Student: The target is an anti-anti-sigma factor from Amycolatopsis xylanica: MDFTMTKTEQAGIEVLTVIGDIDALSVTEFAEIVSAAVESTCDRPVKAFVLDMNSVSFCSVGGLDVLLTAQRKARSAGVHMAVTAGTPVMDRVLTLADPARTVAAYSDREHAVRQCALTTSMV

The starting binder is a nanobody: QVQLVESGGGLVQAGGSLRLSCAASGFTTRDYYVHWYRQAPGKEREWVAAIYIGSGFTHYADSVKGRFTISRDNAKNTVYLQMNSLKPEDTAVYYCNVLPDDESREYYEYWGQGTQVTVSS

Predicted complex (target, then binder):
Amino acid sequence: MDFTMTKTEQAGIEVLTVIGDIDALSVTEFAEIVSAAVESTCDRPVKAFVLDMNSVSFCSVGGLDVLLTAQRKARSAGVHMAVTAGTPVMDRVLTLADPARTVAAYSDREHAVRQCALTTSMV
Amino acid sequence: QVQLVESGGGLVQAGGSLRLSCAASGFTTRDYYVHWYRQAPGKEREWVAAIYIGSGFTHYADSVKGRFTISRDNAKNTVYLQMNSLKPEDTAVYYCNVLPDDESREYYEYWGQGTQVTVSS
């Protein structure tokens, strides 16, 4: 078992914290969890969540594809997915796989939560 | 040994088309991320398009969206970049870049030698 996930709430924004490795053994479970988060957030009044990956020690290239795929799904569903990627590991892999900066990535949870709150403000 | 061979570059008039190829060999993993980058003289390298072999999902820079199409032929282990409606601004050396989906913690990427595309007015 290569990662754990806990769900918390901060300033009205749901935060999913991922701890450990996303590798060939765990990437399918990771994909299911992220996809479910997009779907459940779509049904909530606040259309944003944080995927906190600052405790991820390894993320395979397949795990990065999960993030890019989830970002596309979130955008088409009107959901803002913010990812924390403030570690050298996550920063490097996002730089390599997401050169267009399509994933909304932030260095820390506080910044990601603030941006989710700003993005979901009512017009 | 991992090898990437780009081909298909050349000289073309504005409005024309070219198809670039990136033939990959020596990879042991089935899945990998393929990017096309380009670099014009005196400019920074610019990302153009990407495909992840595992999912088949594609991504494009805004400057080429609608004009360029990235695709794959898994039987030939080759990725293509179809470039339509070419503009003089597309003139550059185009590079294939491969990031294997392996369990390596080093994220080693592989680069081709580049192929020149020149679009005349």

What is the site like?

Tutor: It centres on the target's hydrophobic helix residues V61, L64, L68, V93, L96 and A97, beside polar D65, T69 and R72. Target loops add D21, F58 to S60, P99 and A100. Numbering is sequential along each chain, without an antibody scheme. All structures and outcomes here are computed predictions about the interface, not measurements.

Student: Do the binder swaps Y33->I and Y52->S weaken binding?

Tutor: Yes, predicted binding drops. In CDR1, I33 keeps target V61 but loses L68. In CDR2, little S52 gives up the ring's packing against target V61, G62 and D65. The starting design remains our template, the best so far.

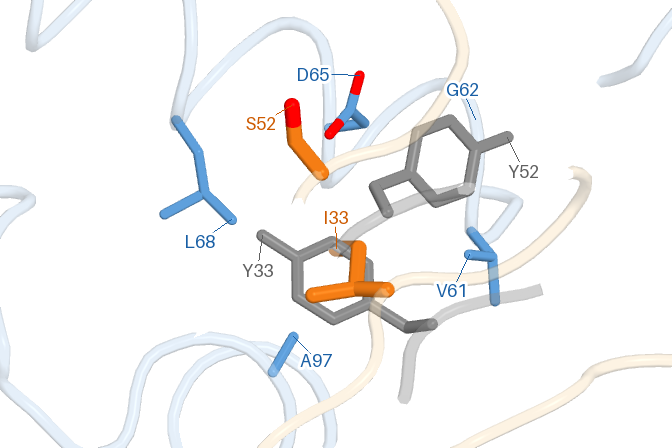
Y33->I and Y52->S near target V61, D65 and L68, with old side chains gray, new ones orange and target residues blue. Dashes in these pictures mark polar contacts in a single prediction; only those that persist from model to model count as bonds in the text.

Student: Do H59->T and Y107->F loosen the hold?

Tutor: No, the modelled hold is about the same. T59 loses target L68. In CDR3, F107 lacks the hydroxyl and its hydrogen bond to target C59's backbone, but adds packing against S60 and V61, perhaps compensating. The template stays.

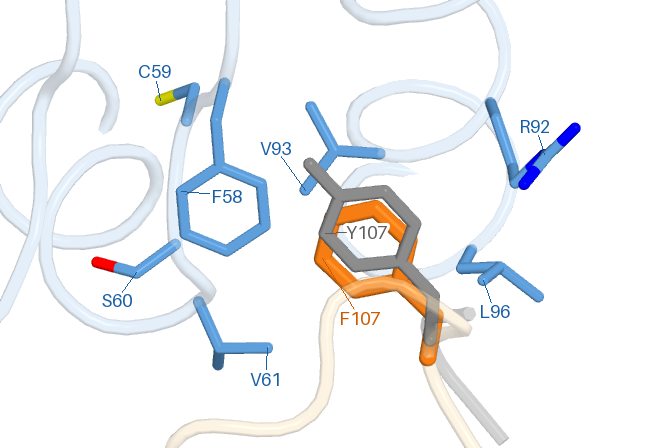
Y107->F among target F58, C59, V61 and V93.

Student: Do S55->K and D101->F cost any binding?

Tutor: Yes, a large predicted loss, with no reliable placement of the binder. S55 and D101 ordinarily hydrogen-bond to target D65 and the V61–G62 backbone, respectively; bulky replacements may not fit.

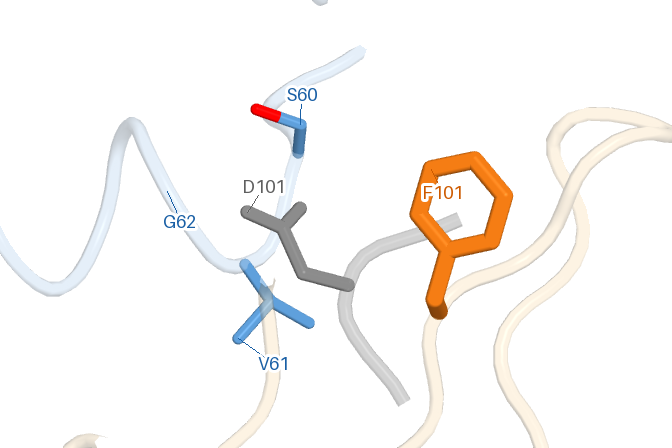
D101->F overlaid on the template's pose, near target S60, V61 and G62.

Student: Are E103->W and E109->M likely to hurt?

Tutor: Yes, probably badly, and the variant finds no convincing pose. In the template's CDR3, E103 sits near like-charged target D23 and E109 only grazes target L96, so the contacts don't explain it.

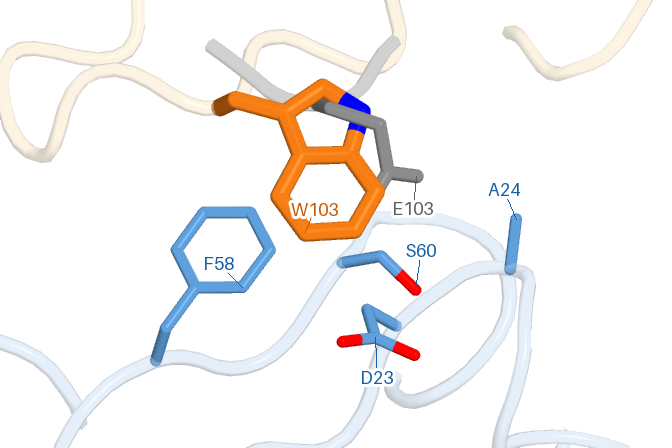
E103->W near target D23, A24 and F58.

Student: Do D101->E and Y107->Q weaken binding?

Tutor: Yes, predicted binding is weaker. E101 loses the hydrogen bond to target G62. Q107 keeps the bond to target C59 but loses packing against F58, R92 and L96, suggesting that the ring matters.

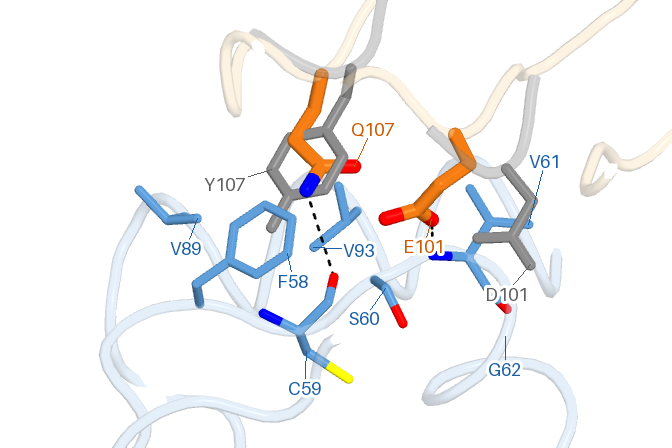
D101->E and Y107->Q near target F58, C59, V61 and V93.

Student: Do S55->Y and E103->F reduce the hold?

Tutor: Yes, the modelled hold falls sharply. Y55 loses the hydrogen bond to target D65. F103 lands on target V61, L64, V93 and L96 instead of D23, suggesting a rearranged interface.

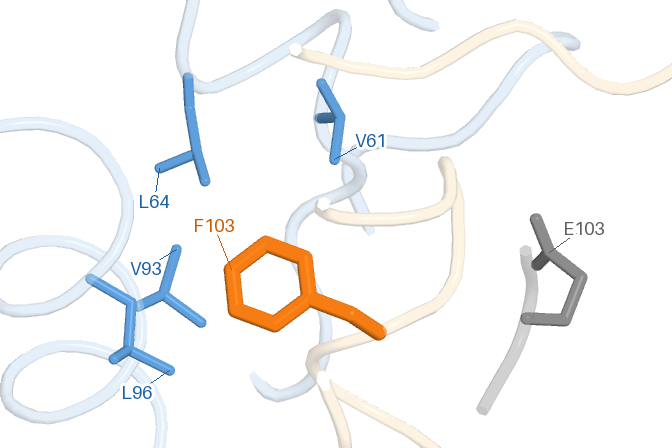
E103->F near target V61, L64, V93 and L96, with the old binder overlaid on the new pose.

Student: Do Y52->F and F57->E cost anything?

Tutor: No, predicted binding holds, and the template stays. F52 keeps the same contacts, so the hydroxyl looks dispensable. E57 trades packing against target T69 and R72 for a salt bridge with R72.

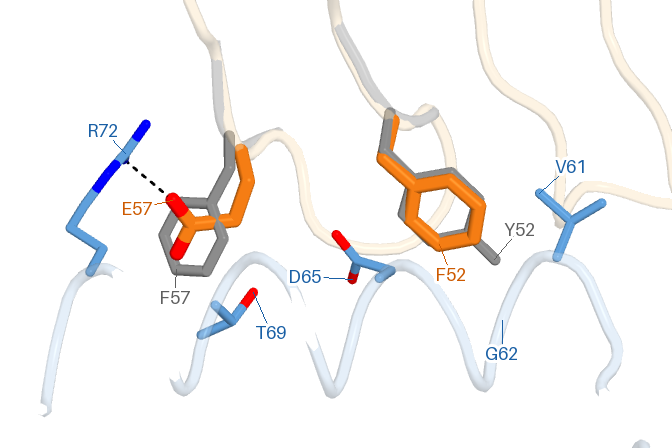
Y52->F and F57->E near target V61, D65, T69 and R72.

Student: Would H35->W and Y107->V hurt the interaction?

Tutor: Yes, likely severely; no dependable pose emerges. Tryptophan may crowd the spot where CDR1's H35 hydrogen-bonds to target L96's backbone, while valine lacks Y107's reach.

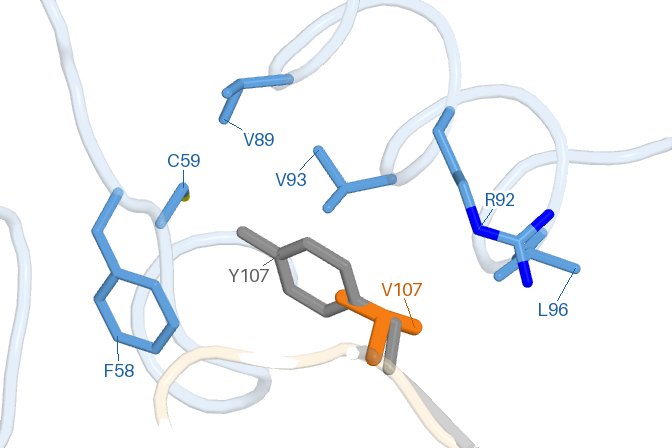
Y107->V near target F58, R92, V93 and L96.

Student: Do Y33->D and R105->K weaken binding?

Tutor: Yes, greatly in the prediction, leaving the pose uncertain. D33 would put charge against hydrophobic target V61 and L68, and lysine may not reproduce R105's salt bridge with target D21.

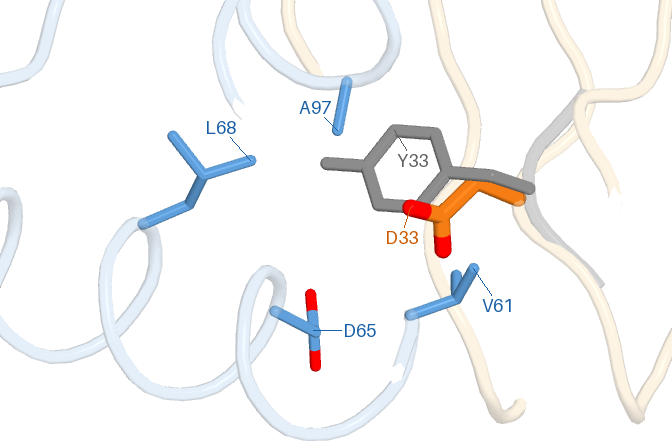
Y33->D overlaid on the template's pose, near target V61, D65 and L68.

Student: Do S55->G and L99->P loosen the hold?

Tutor: Yes, the expected hold is far weaker, with no trustworthy placement. Glycine removes the hydroxyl that bonds to target D65. Proline may distort CDR3 where leucine rests against target V61 and L96.

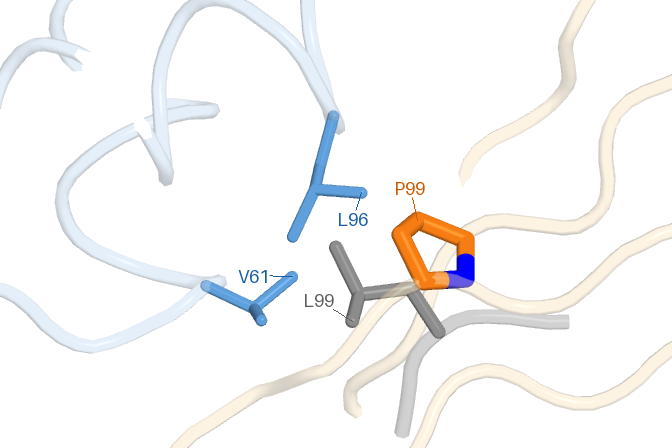
L99->P overlaid on the template's pose, near target V61 and L96.

Student: Do D102->Y and E103->Y cost binding?

Tutor: Yes, much predicted binding is lost. Neither ring finds a real partner, and binder D101 loses its bond to target G62, though that hardly explains so large a drop.

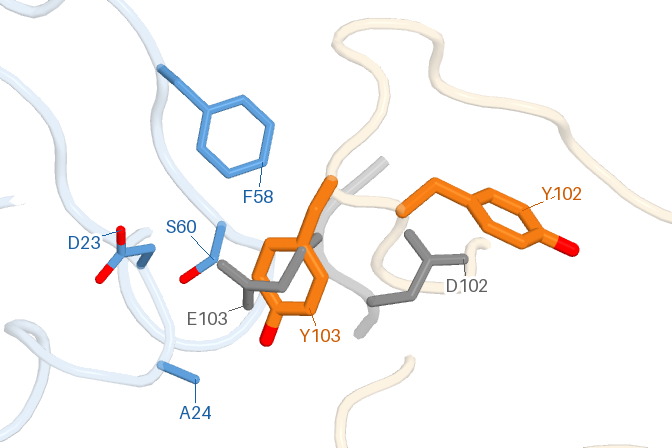
D102->Y and E103->Y near target D23 and F58.

Student: Are Y33->I and D102->E likely to hurt?

Tutor: No, the interaction probably stays the same, so the template stands. I33 exchanges target L68 for A97, while binder Y52 and F57 cover L68. E102 remains peripheral. This points to Y52->S as the likelier problem in the first variant.

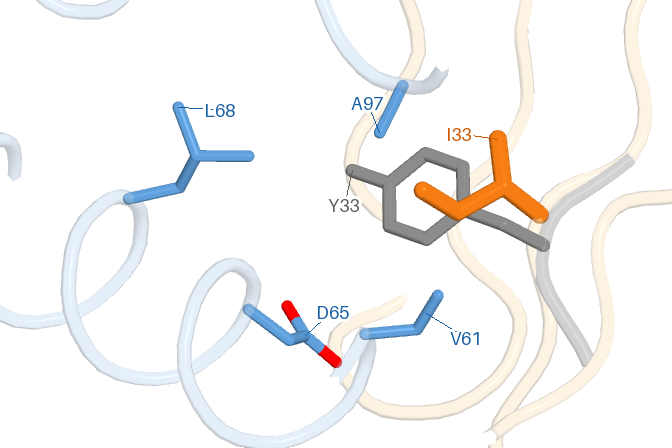
Y33->I near target V61, L68 and A97.

Student: Do Y33->F and F57->N weaken binding?

Tutor: No, they strengthen predicted binding, and this variant becomes the template. F33 keeps target V61 and L68 and adds D65 and A97. N57 hydrogen-bonds to target D65 and T69, its amide plausibly suiting that polar edge. Either swap could be responsible.

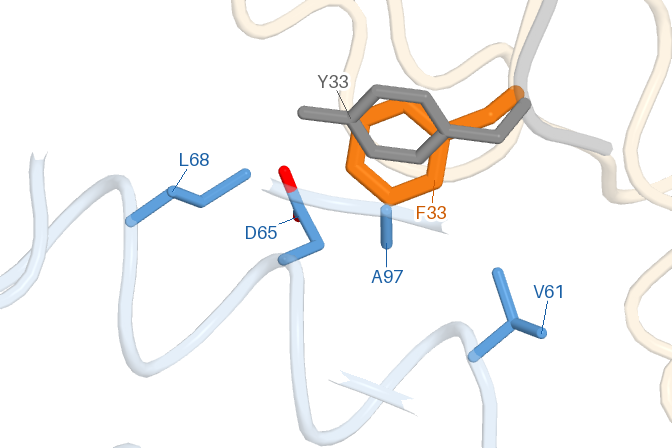
Y33->F near target V61, D65, L68 and A97.

Student: Do H35->F and S104->Y reduce this template's hold?

Tutor: Yes, the modelled hold is greatly reduced. F35 loses target P99, and Y104 finds no lasting contact. Binder F33 and Y107 also lose target A97 and F58, respectively, so the disturbance may spread.

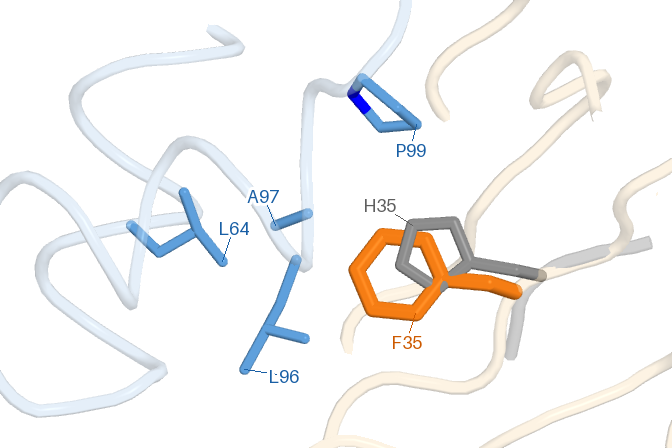
H35->F near target L96, A97 and P99.

Student: Do L99->S and Y107->H cost anything?

Tutor: Yes, predicted binding is lost. Small, polar S99 largely withdraws from target V61, L96 and A97. H107 keeps the bond to target C59 but loses L96, probably leaving that hydrophobic patch less covered.

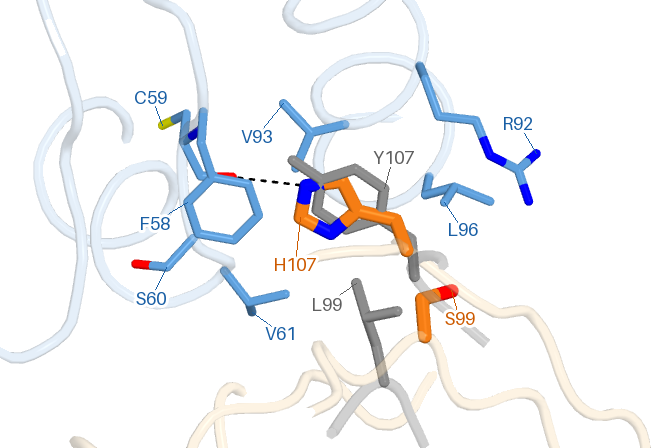
L99->S and Y107->H near target C59, V61, V93 and L96.

Student: Would P100->G and S104->G hurt the interaction?

Tutor: No, they are predicted to help greatly, and both enter the template. These positions only brush the target, before and after. Binder D101 gains packing against target F58 and S60, and binder D31 takes over its bond to target G62. Glycine's flexibility may let CDR3 settle better, but direct contacts don't explain the gain.

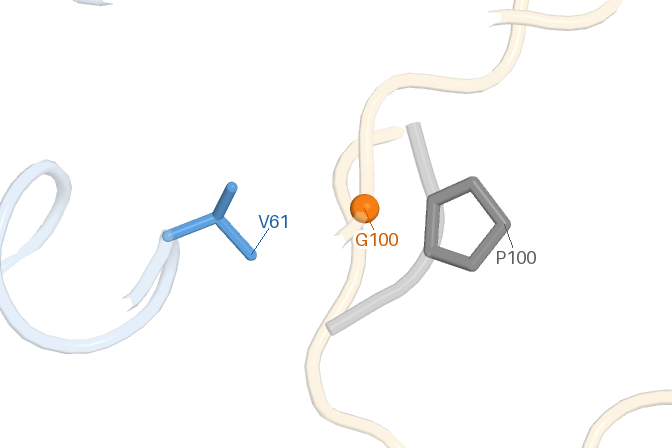
P100->G near target V61.

Student: Do D31->E and Y52->F weaken binding?

Tutor: No, predicted binding looks unaffected, and neither is kept. In CDR1, the longer E31 loses the bond to target G62, while F52 again preserves the ring's contacts.

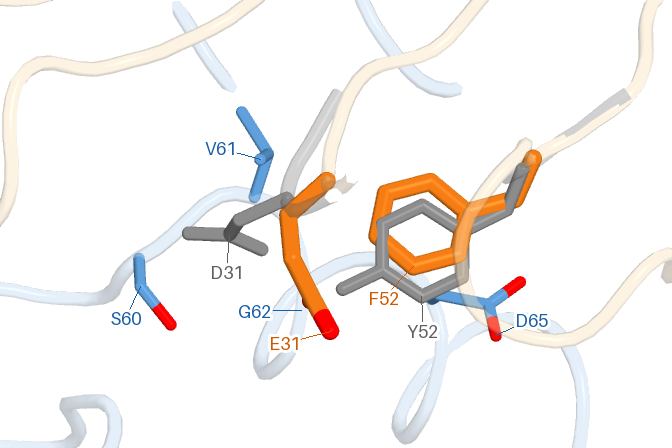
D31->E and Y52->F near target V61, G62 and D65.

Student: Do S55->T and L99->F loosen the hold?

Tutor: No, the modelled hold becomes firmer, and both are kept. T55 gives up the hydrogen bond to target D65. F99 retains target V61, V93, L96 and A97 and also reaches L64. Fuller hydrophobic packing is a plausible cause, though no variant separates the swaps.

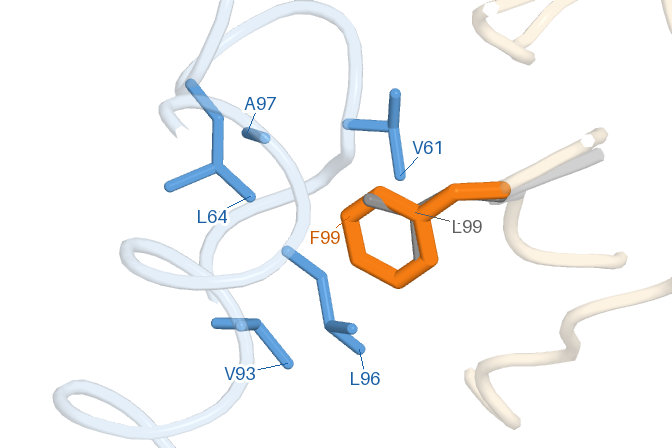
L99->F among target V61, L64, V93, L96 and A97.

Student: Which design is best overall?

Tutor: That last variant, predicted to bind far better than the start. It carries Y33->F, S55->T, F57->N, L99->F, P100->G and S104->G: QVQLVESGGGLVQAGGSLRLSCAASGFTTRDYFVHWYRQAPGKEREWVAAIYIGTGNTHYADSVKGRFTISRDNAKNTVYLQMNSLKPEDTAVYYCNVFGDDEGREYYEYWGQGTQVTVSS

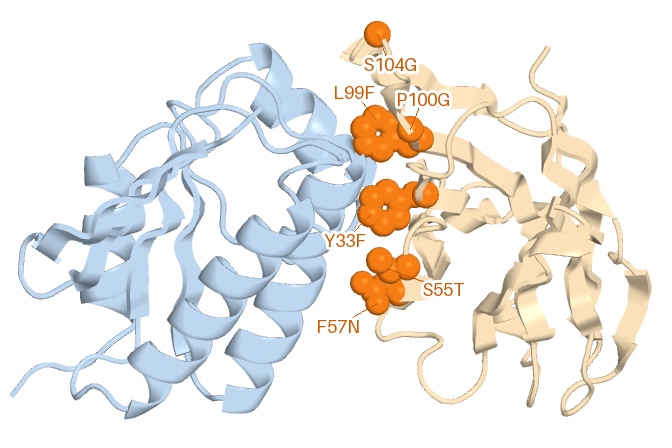
The final complex, with the target pale blue, the binder pale orange and side chains differing from the start as orange spheres.

Student: What does this target want from a binder?

Tutor: The predictions favor rings over its hydrophobic helix surface: binder F33, Y52, F99 and Y107 all meet target V61, and the hydroxyls at 52 and 107 look optional. Around that core they favor polar partners. Binder N57 bonds to target D65 and T69, binder R105 pairs with target D21, and binder D31, H35 and D101 bond to the target's backbone. Glycines at 100 and 104 are favored together.

Because swaps come in pairs, blame is tentative. Still, the predictions argue against negative charge at binder position 33, small residues at 52 or 107, serine or proline at 99, and large aromatics at 35, 55 or 101 through 104.